# Recognising a helical face of a RelE-family toxin

The site on this RelE-family toxin from Flavobacteriales posed a problem of mixed chemistry. Greasy side chains lay beside polar and charged ones on a largely helical surface, so an antibody Fv had to cover the former while finding partners for the latter. All structures and binding outcomes described here were computed, not measured.

Target sequence: MWKLEWTPEAEMQYYDILSYWTNHNKSNSYSMKIMNEVEKSEDLLIYNPFIGQEHYLSTPYFKIRSLLVLKNFSIIYRITEKIEILSFWDNRNDPTKLERLTL

Starting Fv, heavy and light chains: VH: QVQLQQSGPDVVRPGVSVKISCKGSGYTFTNYHIHWVKQSHAKSLEWIGVISPQYLIEKYNQKFKGKAAITVDKSSSTAYLELARLTSEDSAIYYCASSKTAGMMQYWGQGTSVTVSS VL: DIVLTQSPATLSVTPGDSVSLSCRASQTVDNDLHWYQQKSHESPRLLIKYATTRLSGIPSRFSGSGSGTDFTLSINSVETEDFGMYFCQQSDDFPYTFGAGTKLELK

In silico complex, binder last:
């Protein structure tokens, strides 16, 4: 069983997405669905961290994987001695903003 | 060791409100979701709702809106279920349950019996 | 609301028998289906999460299978401590709902 940790930036992105959808919908229903799917994804990753696709921003020295959450979100992570969640990403955002993960 | 300790049983008259407590220990209270579940028959379980203290997110079963209110006190690691204007249909065992994942209920309190009698 | 139909309502068995308990959902719940055991005068106990994943400390004789609408809890070689109620619960959509339960009892 793998240890899994979120970076502070990833946690902030996650909280911001949950808050946005609660405010936008005037309801917690969709935010709770997002939360459920993220937590389910964490469980899957702990048992098999290689289920995500290798991300195009990977380099030989910094391998990044992506796991889809619902239609519109991705967990962006890497595998070392642990699973490190680098970003909770809205797939409709400008993909060049993810390039900071490899710098 | 994760433990949830609920307040003792209540026998109350119709029309009164009751507040059930659920004190958590052995874990970081704000990292876990808190559910409340009604068991009105030995076999019948009904989900009342959930609160996520860390993200300030709560969701109720529509059936219990206006009847049930879920609150938390982070400083005492205690969740509460308040039931308003009780009728005999509210007589049941009420459980709190805690889980790191909001979709399931891993750790359960011992249950609180509420009996509404005239 | 998503209705979970559990069958049979009662299973009467002898220790050592192997049994299967069914849970059928009124619409797909993917694998967002969880199994609980409740012994007499006790709180429910989570056995299986996400249809197939056994929680730590749950005996290997318990296993879960299925996805979508049809789910099964299997108990290989029932022991006397296994008698009680078994519930399924879905978390695919609100409100979360439970099945009515299957009672596992001594024949």
């Amino acid at each position: 069983m793998w240890k899994l940790e979120w970076t502070p930036e990833a946690e902030m992105q996650y909280y911001d997405i949950l808050s946005y959808w609660t405010n936008h919908n005037k309801s917690n229903s969709y935010s709770m669905k997002i939360m459920n799917e993220v937590e389910k994804s964490e469980d899957l990753l702990i048992y098999n961290p290689f289920i995500g696709q290798e991300h195009y921003l990977s380099t030989p020295y910094f391998k990044i994987r992506s796991l889809l959450v619902l239609k519109n979100f991705s967990i962006i992570y890497r595998i070392t001695e642990k699973i490190e969640i680098l970003s909770f990403w809205d797939n409709r955002n400008d993909p060049t903003k993810l390039e900071r993960l490899t710098l | 060791q994760v433990q949830l300790q609920q307040s003792g049983p209540d026998v109350v008259r119709p029309g009164v409100s009751v507040k059930i407590s659920c004190k958590g220990s052995g874990y970081t209270f704000t990292n876990y979701h808190i559910h409340w579940v009604k068991q009105s028959h030995a076999k019948s379980l009904e989900w009342i709702g959930v609160i996520s203290p860390q993200y300030l997110i709560e969701k109720y079963n529509q059936k219990f809106k206006g009847k049930a209110a879920i609150t938390v006190d982070k400083s005492s690691s205690t969740a509460y279920l308040e039931l308003a204007r009780l009728t005999s249909e509210d007589s049941a065992i009420y459980y709190c349950a805690s889980s790191k994942t909001a979709g399931m209920m891993q750790y359960w309190g011992q249950g609180t019996s509420v009996t509404v009698s005239s | 609301d998503i209705v979970l139909t559990q069958s049979p309502a009662t299973l009467s068995v002898t220790p050592g028998d192997s049994v299967s308990l069914s849970c059928r959902a009124s619409q797909t719940v993917d694998n967002d289906l969880h199994w609980y055991q409740q012994k007499s005068h006790e709180s429910p106990r989570l056995l299986i999460k996400y249809a197939t994943t056994r929680l730590s400390g749950i005996p290997s004789r318990f296993s879960g299978s299925g996805s979508g609408t049809d789910f099964t809890l299997s108990i290989n070689s029932v022991e006397t401590e296994d008698f009680g109620m078994y519930f399924c619960q879905q978390s695919d959509d609100f409100p979360y709902t439970f099945g009515a339960g299957t009672k596992l009892e001594l024949k």

Residues are numbered sequentially along each chain, not by an antibody convention.

In the starting model, heavy-chain CDR-H2 covered the target's Tyr14, Tyr15, Leu18, Met32 and Met35, while CDR-H1 and CDR-H3 hydrogen-bonded to its Glu39. The light chain met the target's Asn36, Lys40 and Asp43. Each mutant was compared with the template, the best design up to that point.

## CDR-H2 and the surrounding contacts

Heavy-chain I57T with light-chain D32E greatly weakened the modelled interface. Ile57 had rested on the target's Leu18, Asn28 and Met32, and Asp32 had formed a salt bridge with its Lys40, close to the like-charged Glu37. Threonine offered less hydrophobic surface and glutamate moved the charge outward, but no reliable pose emerged to show which mattered.

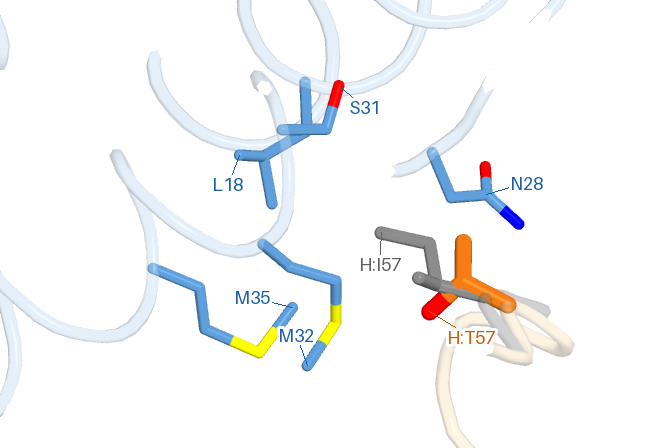
Heavy-chain I57T, overlaid on the template's pose near target Leu18, Asn28 and Met32, with the old side chain gray, the new one orange and target residues blue. In every panel, a dashed line is a polar contact in that particular model; only those that persist from model to model count as bonds in the text.

Heavy-chain V50S, E58L and T101N were together expected to lower affinity sharply. Val50 had grazed the target's Met32, the backbone of Glu58 had hydrogen-bonded to its Asn28, and Thr101 had leaned on its Glu39. The mutant could not be placed with confidence, and its contacts offered no explanation.

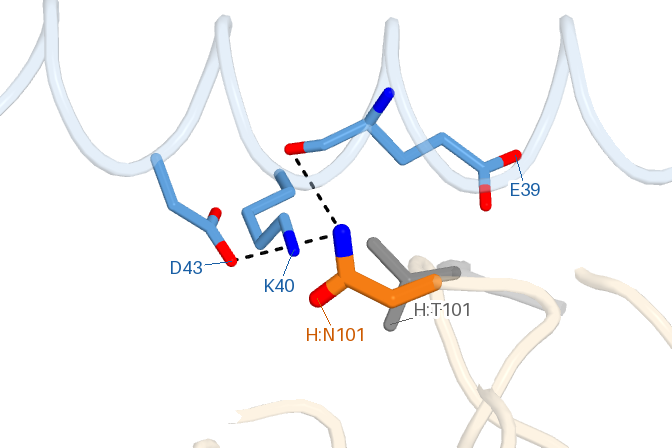
Heavy-chain T101N beside target Glu39, Lys40 and Asp43.

Heavy-chain E58S with light-chain Y96L was predicted to make the antibody bind far worse, leaving its pose uncertain. Serine could in principle have kept the backbone bond to target Asn28, whereas leucine could not reproduce the hydrogen bond from Tyr96 to target Asn36. That loss was a plausible but untested cause.

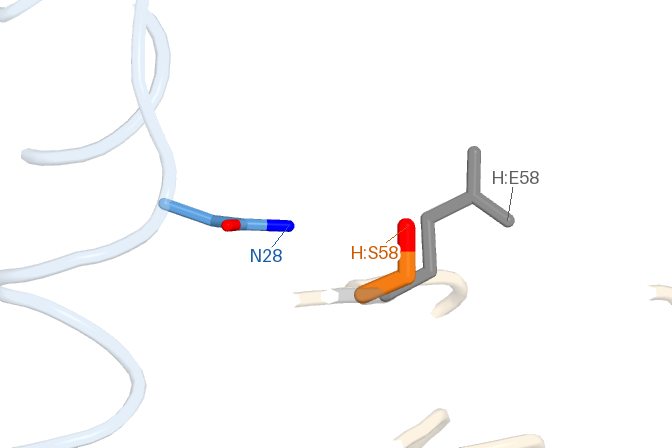
Heavy-chain E58S beside target Asn28.

For heavy-chain H33M and Y55W with light-chain F94Y, the computed outcome was a large loss of engagement, with no dependable pose. Methionine lacked the ring nitrogens with which His33 could hydrogen-bond to target Glu39. The other mutations enlarged rings already in contact: Tyr55 with the target's Tyr14, Tyr15, Leu18 and Met35, and Phe94 with its Ser29 and Met32. Either a lost bond or crowding could have been responsible.

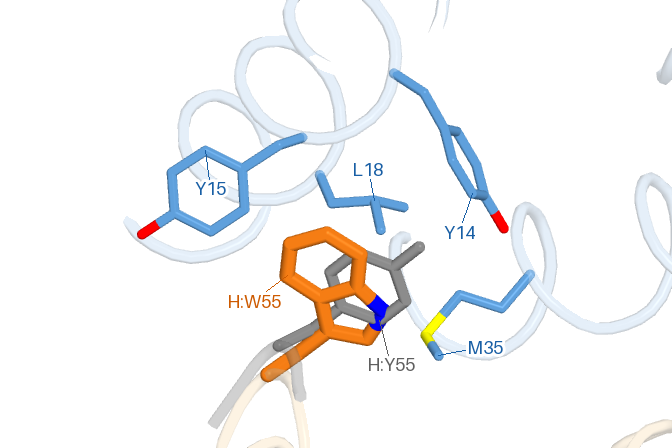
Heavy-chain Y55W among target Tyr14, Tyr15, Leu18 and Met35.

According to the model, heavy-chain Y55N and E58I with light-chain N31Y severely weakened the interface. Asparagine was a small, polar substitute for a ring covering the target's hydrophobic patch, and tyrosine replaced an amide that had hydrogen-bonded to its Lys40. Without a credible pose, neither effect could be separated from the branching introduced at heavy-chain position 58.

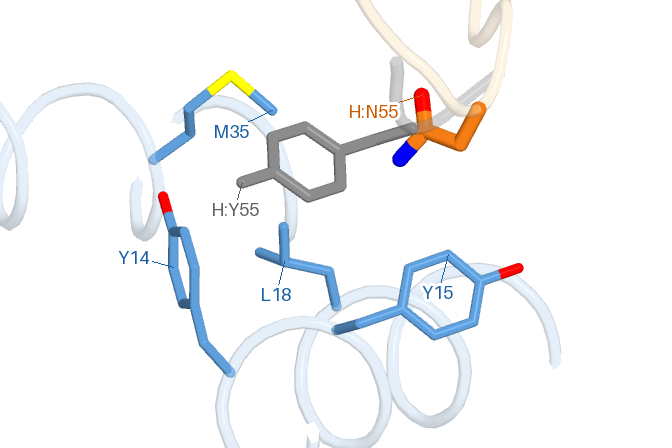
Heavy-chain Y55N overlaid on the template's pose near target Tyr14, Tyr15, Leu18 and Met35.

Heavy-chain S52I with light-chain F94Y was expected to reduce affinity greatly, and the pose was again unresolved. Ser52 had only brushed target Met35, while Phe94 had lain against target Ser29 and Met32. Both replacements added bulk, perhaps more than there was room for. The starting design remained the template.

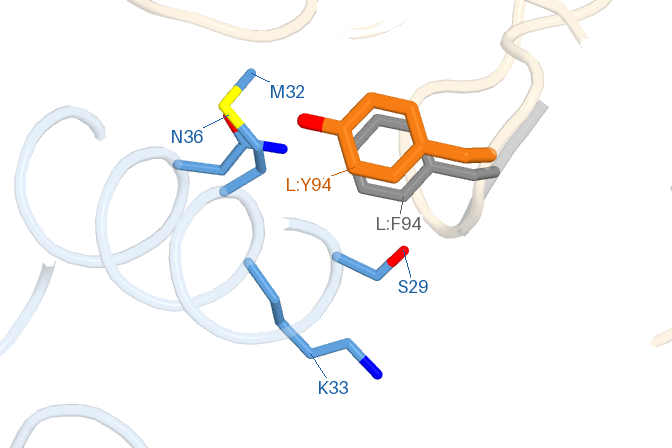
Light-chain F94Y near target Ser29, Met32, Lys33 and Asn36.

## CDR-H3 and CDR-L3 around the methionines

Heavy-chain Q54K, A102G and G103F were predicted to make the antibody bind better. Gln54 had lacked a steady partner, but Lys54 formed a salt bridge with target Glu11. Gly103 had scarcely reached target Asn36, whereas Phe103 lay across it, Met32 and Met35, and Gly102 kept the backbone bond to target Glu39.

Light-chain Tyr96 lost its bond to target Asn36, and heavy-chain His33 its packing on target Met35. The new ion pair and aromatic cover probably outweighed these losses, although their shares were unknown. This mutant became the template.

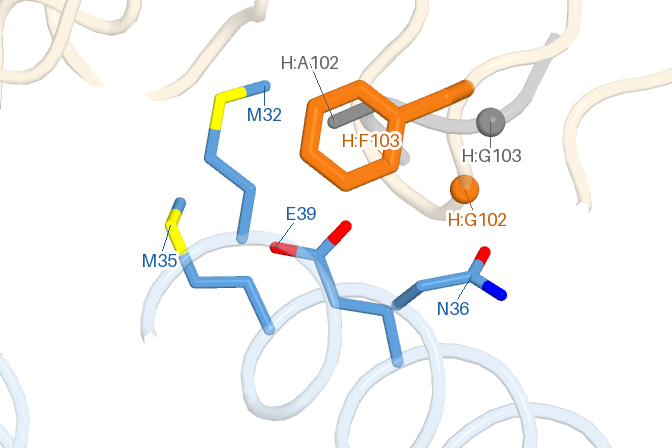
Heavy-chain G103F and A102G beside target Met32, Met35, Asn36 and Glu39.

For light-chain Y50M and Y96W, the modelled outcome was essentially no change in engagement. Met50 gave up the tyrosine's packing on target Lys40 and only skimmed target Asp43. Trp96 settled on target Asn36, while heavy-chain Phe103 shifted from that residue and the methionines to target Glu39. Heavy-chain His33 and Ser52 took up target Met35, perhaps compensating. The template was kept.

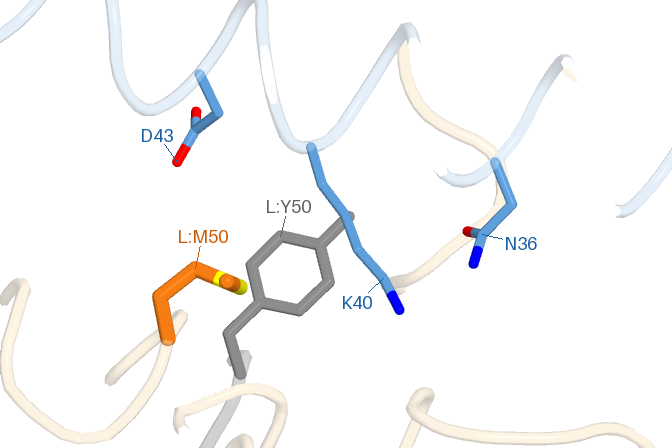
Light-chain Y50M near target Asn36, Lys40 and Asp43.

In the model, light-chain D93E and Y96I left the interface about as strong as before. Ile96 packed against target Met32, which Tyr96 had only grazed, and Glu93 just reached it where Asp93 had made no steady contact. However, heavy-chain His33 lost its hold on target Glu39, which heavy-chain Met104 now touched. Gains and losses apparently cancelled, and neither mutation was retained.

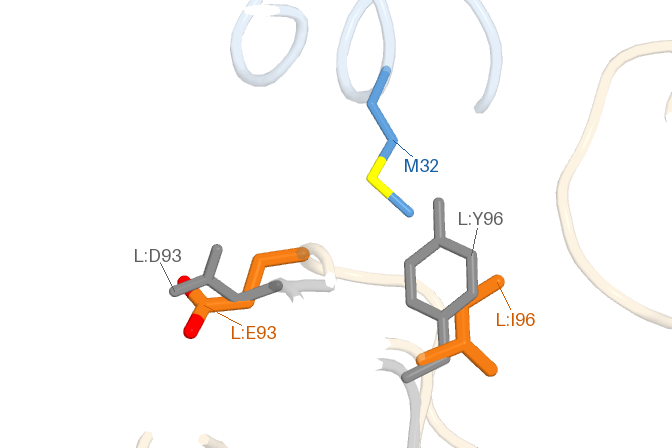
Light-chain Y96I and D93E near target Met32, with the template overlaid on the mutant's pose.

Heavy-chain S52R, Y55N and I57V were expected to lower affinity steeply, and yielded no trustworthy pose. Arginine put a long, charged side chain beside target Met35, asparagine removed the ring from the hydrophobic patch, and valine shortened a side chain resting on target Asn28 and Met32. Together they probably spoiled the nonpolar fit of CDR-H2.

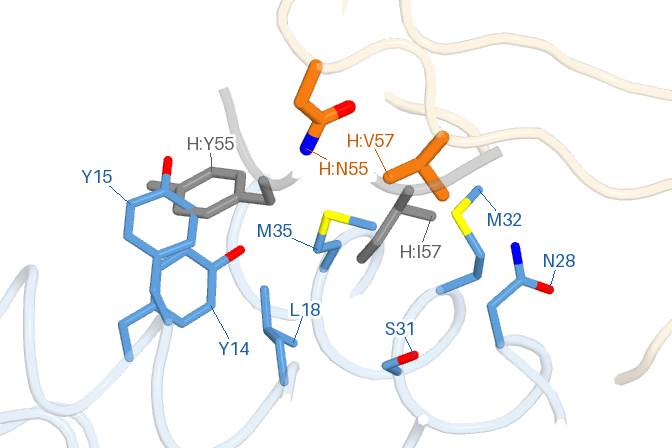
Heavy-chain I57V and Y55N near target Tyr14, Tyr15, Leu18, Asn28, Met32 and Met35.

Light-chain F94T alone was predicted to improve binding. Thr94 kept the contact with target Met32 while giving up the ring's packing on target Ser29, and light-chain Tyr96 now packed on Met32 too. A smaller residue may have let the loop sit more comfortably, a reading consistent with the poor showing of both mutants carrying the larger tyrosine. F94T entered the template.

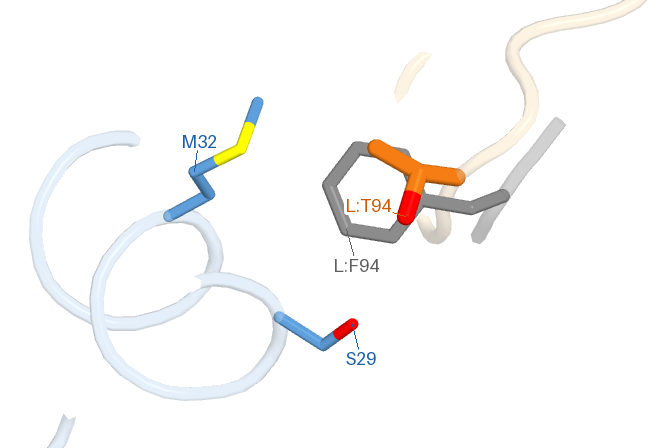
Light-chain F94T beside target Ser29 and Met32.

## The polar margins and their neighbours

The computed result of heavy-chain T101F with light-chain K49R was little change in engagement. Phe101 kept the threonine's contact with target Glu39 and extended to Glu42, while Arg49 preserved the salt bridge to target Asp43. A ring against acidic residues presumably added little, and either cation seemed to serve. The template stood.

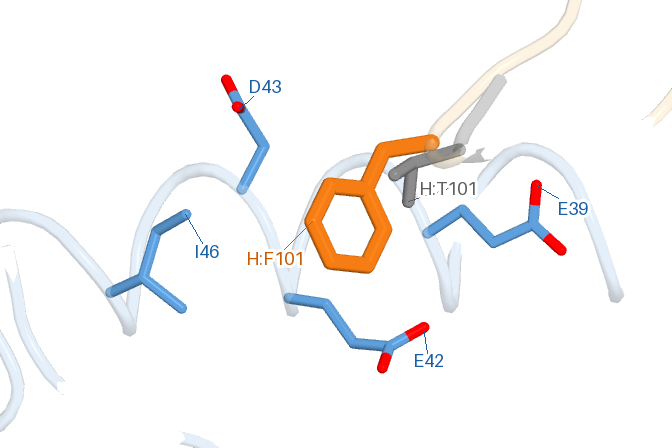
Heavy-chain T101F near target Glu39, Glu42, Asp43 and Ile46.

The model indicated that heavy-chain K59Y with light-chain D32N strengthened the interface. Lys59 had hydrogen-bonded to the target's Ser27 and Ser29 and touched Met32; Tyr59 instead lay along Asn28, Ser29 and Met32, and heavy-chain Val50 also closed on Met32. Asn32 exchanged the salt bridge to target Lys40 for a hydrogen bond, kept the bond to Asn36 and removed the negative charge near Glu37. Better packing and less repulsion may both have helped, and both mutations were carried forward.

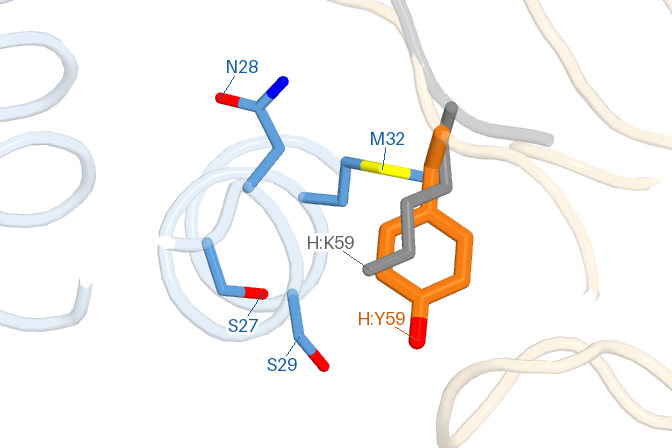
Heavy-chain K59Y beside target Ser27, Asn28, Ser29 and Met32.

Heavy-chain H33F and F103G were expected to lower affinity markedly. Phe33 packed on target Met35 but could not replace the histidine's hydrogen bond to target Glu39, which also lost its bond to the heavy-chain Gly102 backbone. Gly103 made a backbone bond to target Asn36 but surrendered the ring's cover of both methionines. Polar anchoring and packing thus suffered together, probably explaining the decline, and the mutant was set aside.

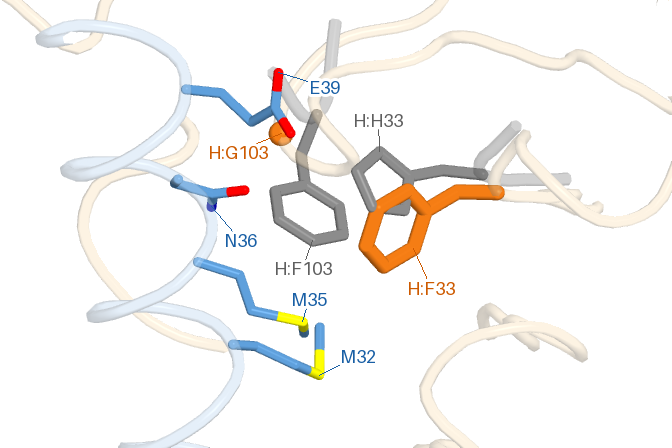
Heavy-chain F103G and H33F near target Met32, Met35, Asn36 and Glu39.

With heavy-chain L56I and light-chain D93Y, the antibody was predicted to bind much as before. Ile56, like the leucine, only brushed target Tyr15. Tyr93 traded the aspartate's hydrogen bond to target Ser29 for packing on Ser29 and Lys33, apparently an even exchange. Neither mutation was adopted.

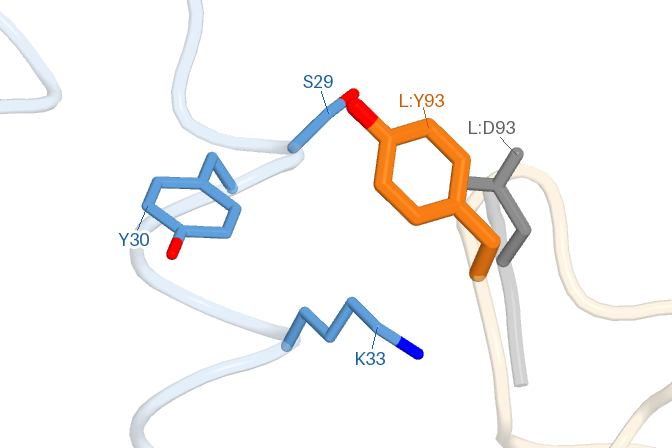
Light-chain D93Y near target Ser29, Tyr30 and Lys33.

## The interface as a whole

The best design carried heavy-chain Q54K, K59Y, A102G and G103F with light-chain D32N and F94T. It had a confidently modelled interface and was predicted to bind far better than the starting Fv.

Final sequence: VH: QVQLQQSGPDVVRPGVSVKISCKGSGYTFTNYHIHWVKQSHAKSLEWIGVISPKYLIEYYNQKFKGKAAITVDKSSSTAYLELARLTSEDSAIYYCASSKTGFMMQYWGQGTSVTVSS VL: DIVLTQSPATLSVTPGDSVSLSCRASQTVDNNLHWYQQKSHESPRLLIKYATTRLSGIPSRFSGSGSGTDFTLSINSVETEDFGMYFCQQSDDTPYTFGAGTKLELK

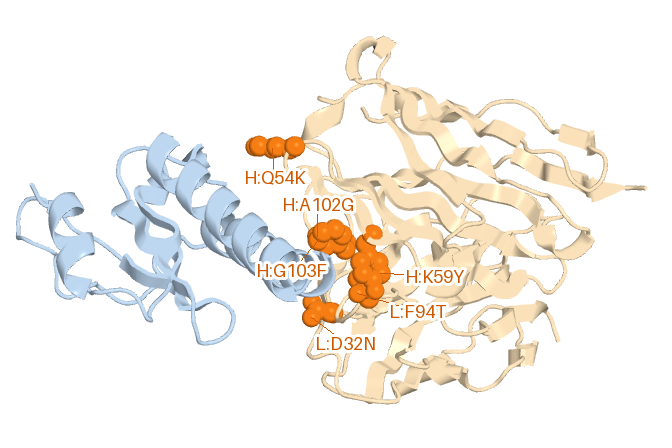
The final complex, with the target pale blue, the binder pale orange and side chains that differ from the start as orange spheres.

The predictions favored a hydrophobic centre over the target's Leu18, Met32 and Met35, built from aromatic rings at heavy-chain positions 55, 59 and 103 and isoleucine at 57. Compact threonine suited light-chain position 94, the only preference established by a lone mutation.

Around that centre they favored matched polar partners: heavy-chain Lys54 for target Glu11, heavy-chain His33 and the Gly102 backbone for target Glu39, light-chain amides at 31 and 32 for target Lys40, and a cation at light-chain 49 for target Asp43. Light-chain Asp92 also paired with target Lys33, though it was never varied.

They disfavored combinations that shrank heavy-chain residues 55, 57 or 103, enlarged heavy-chain 52 or light-chain 94, or made heavy-chain 33 nonpolar. An acid at light-chain 32, beside target Glu37, also appeared best avoided.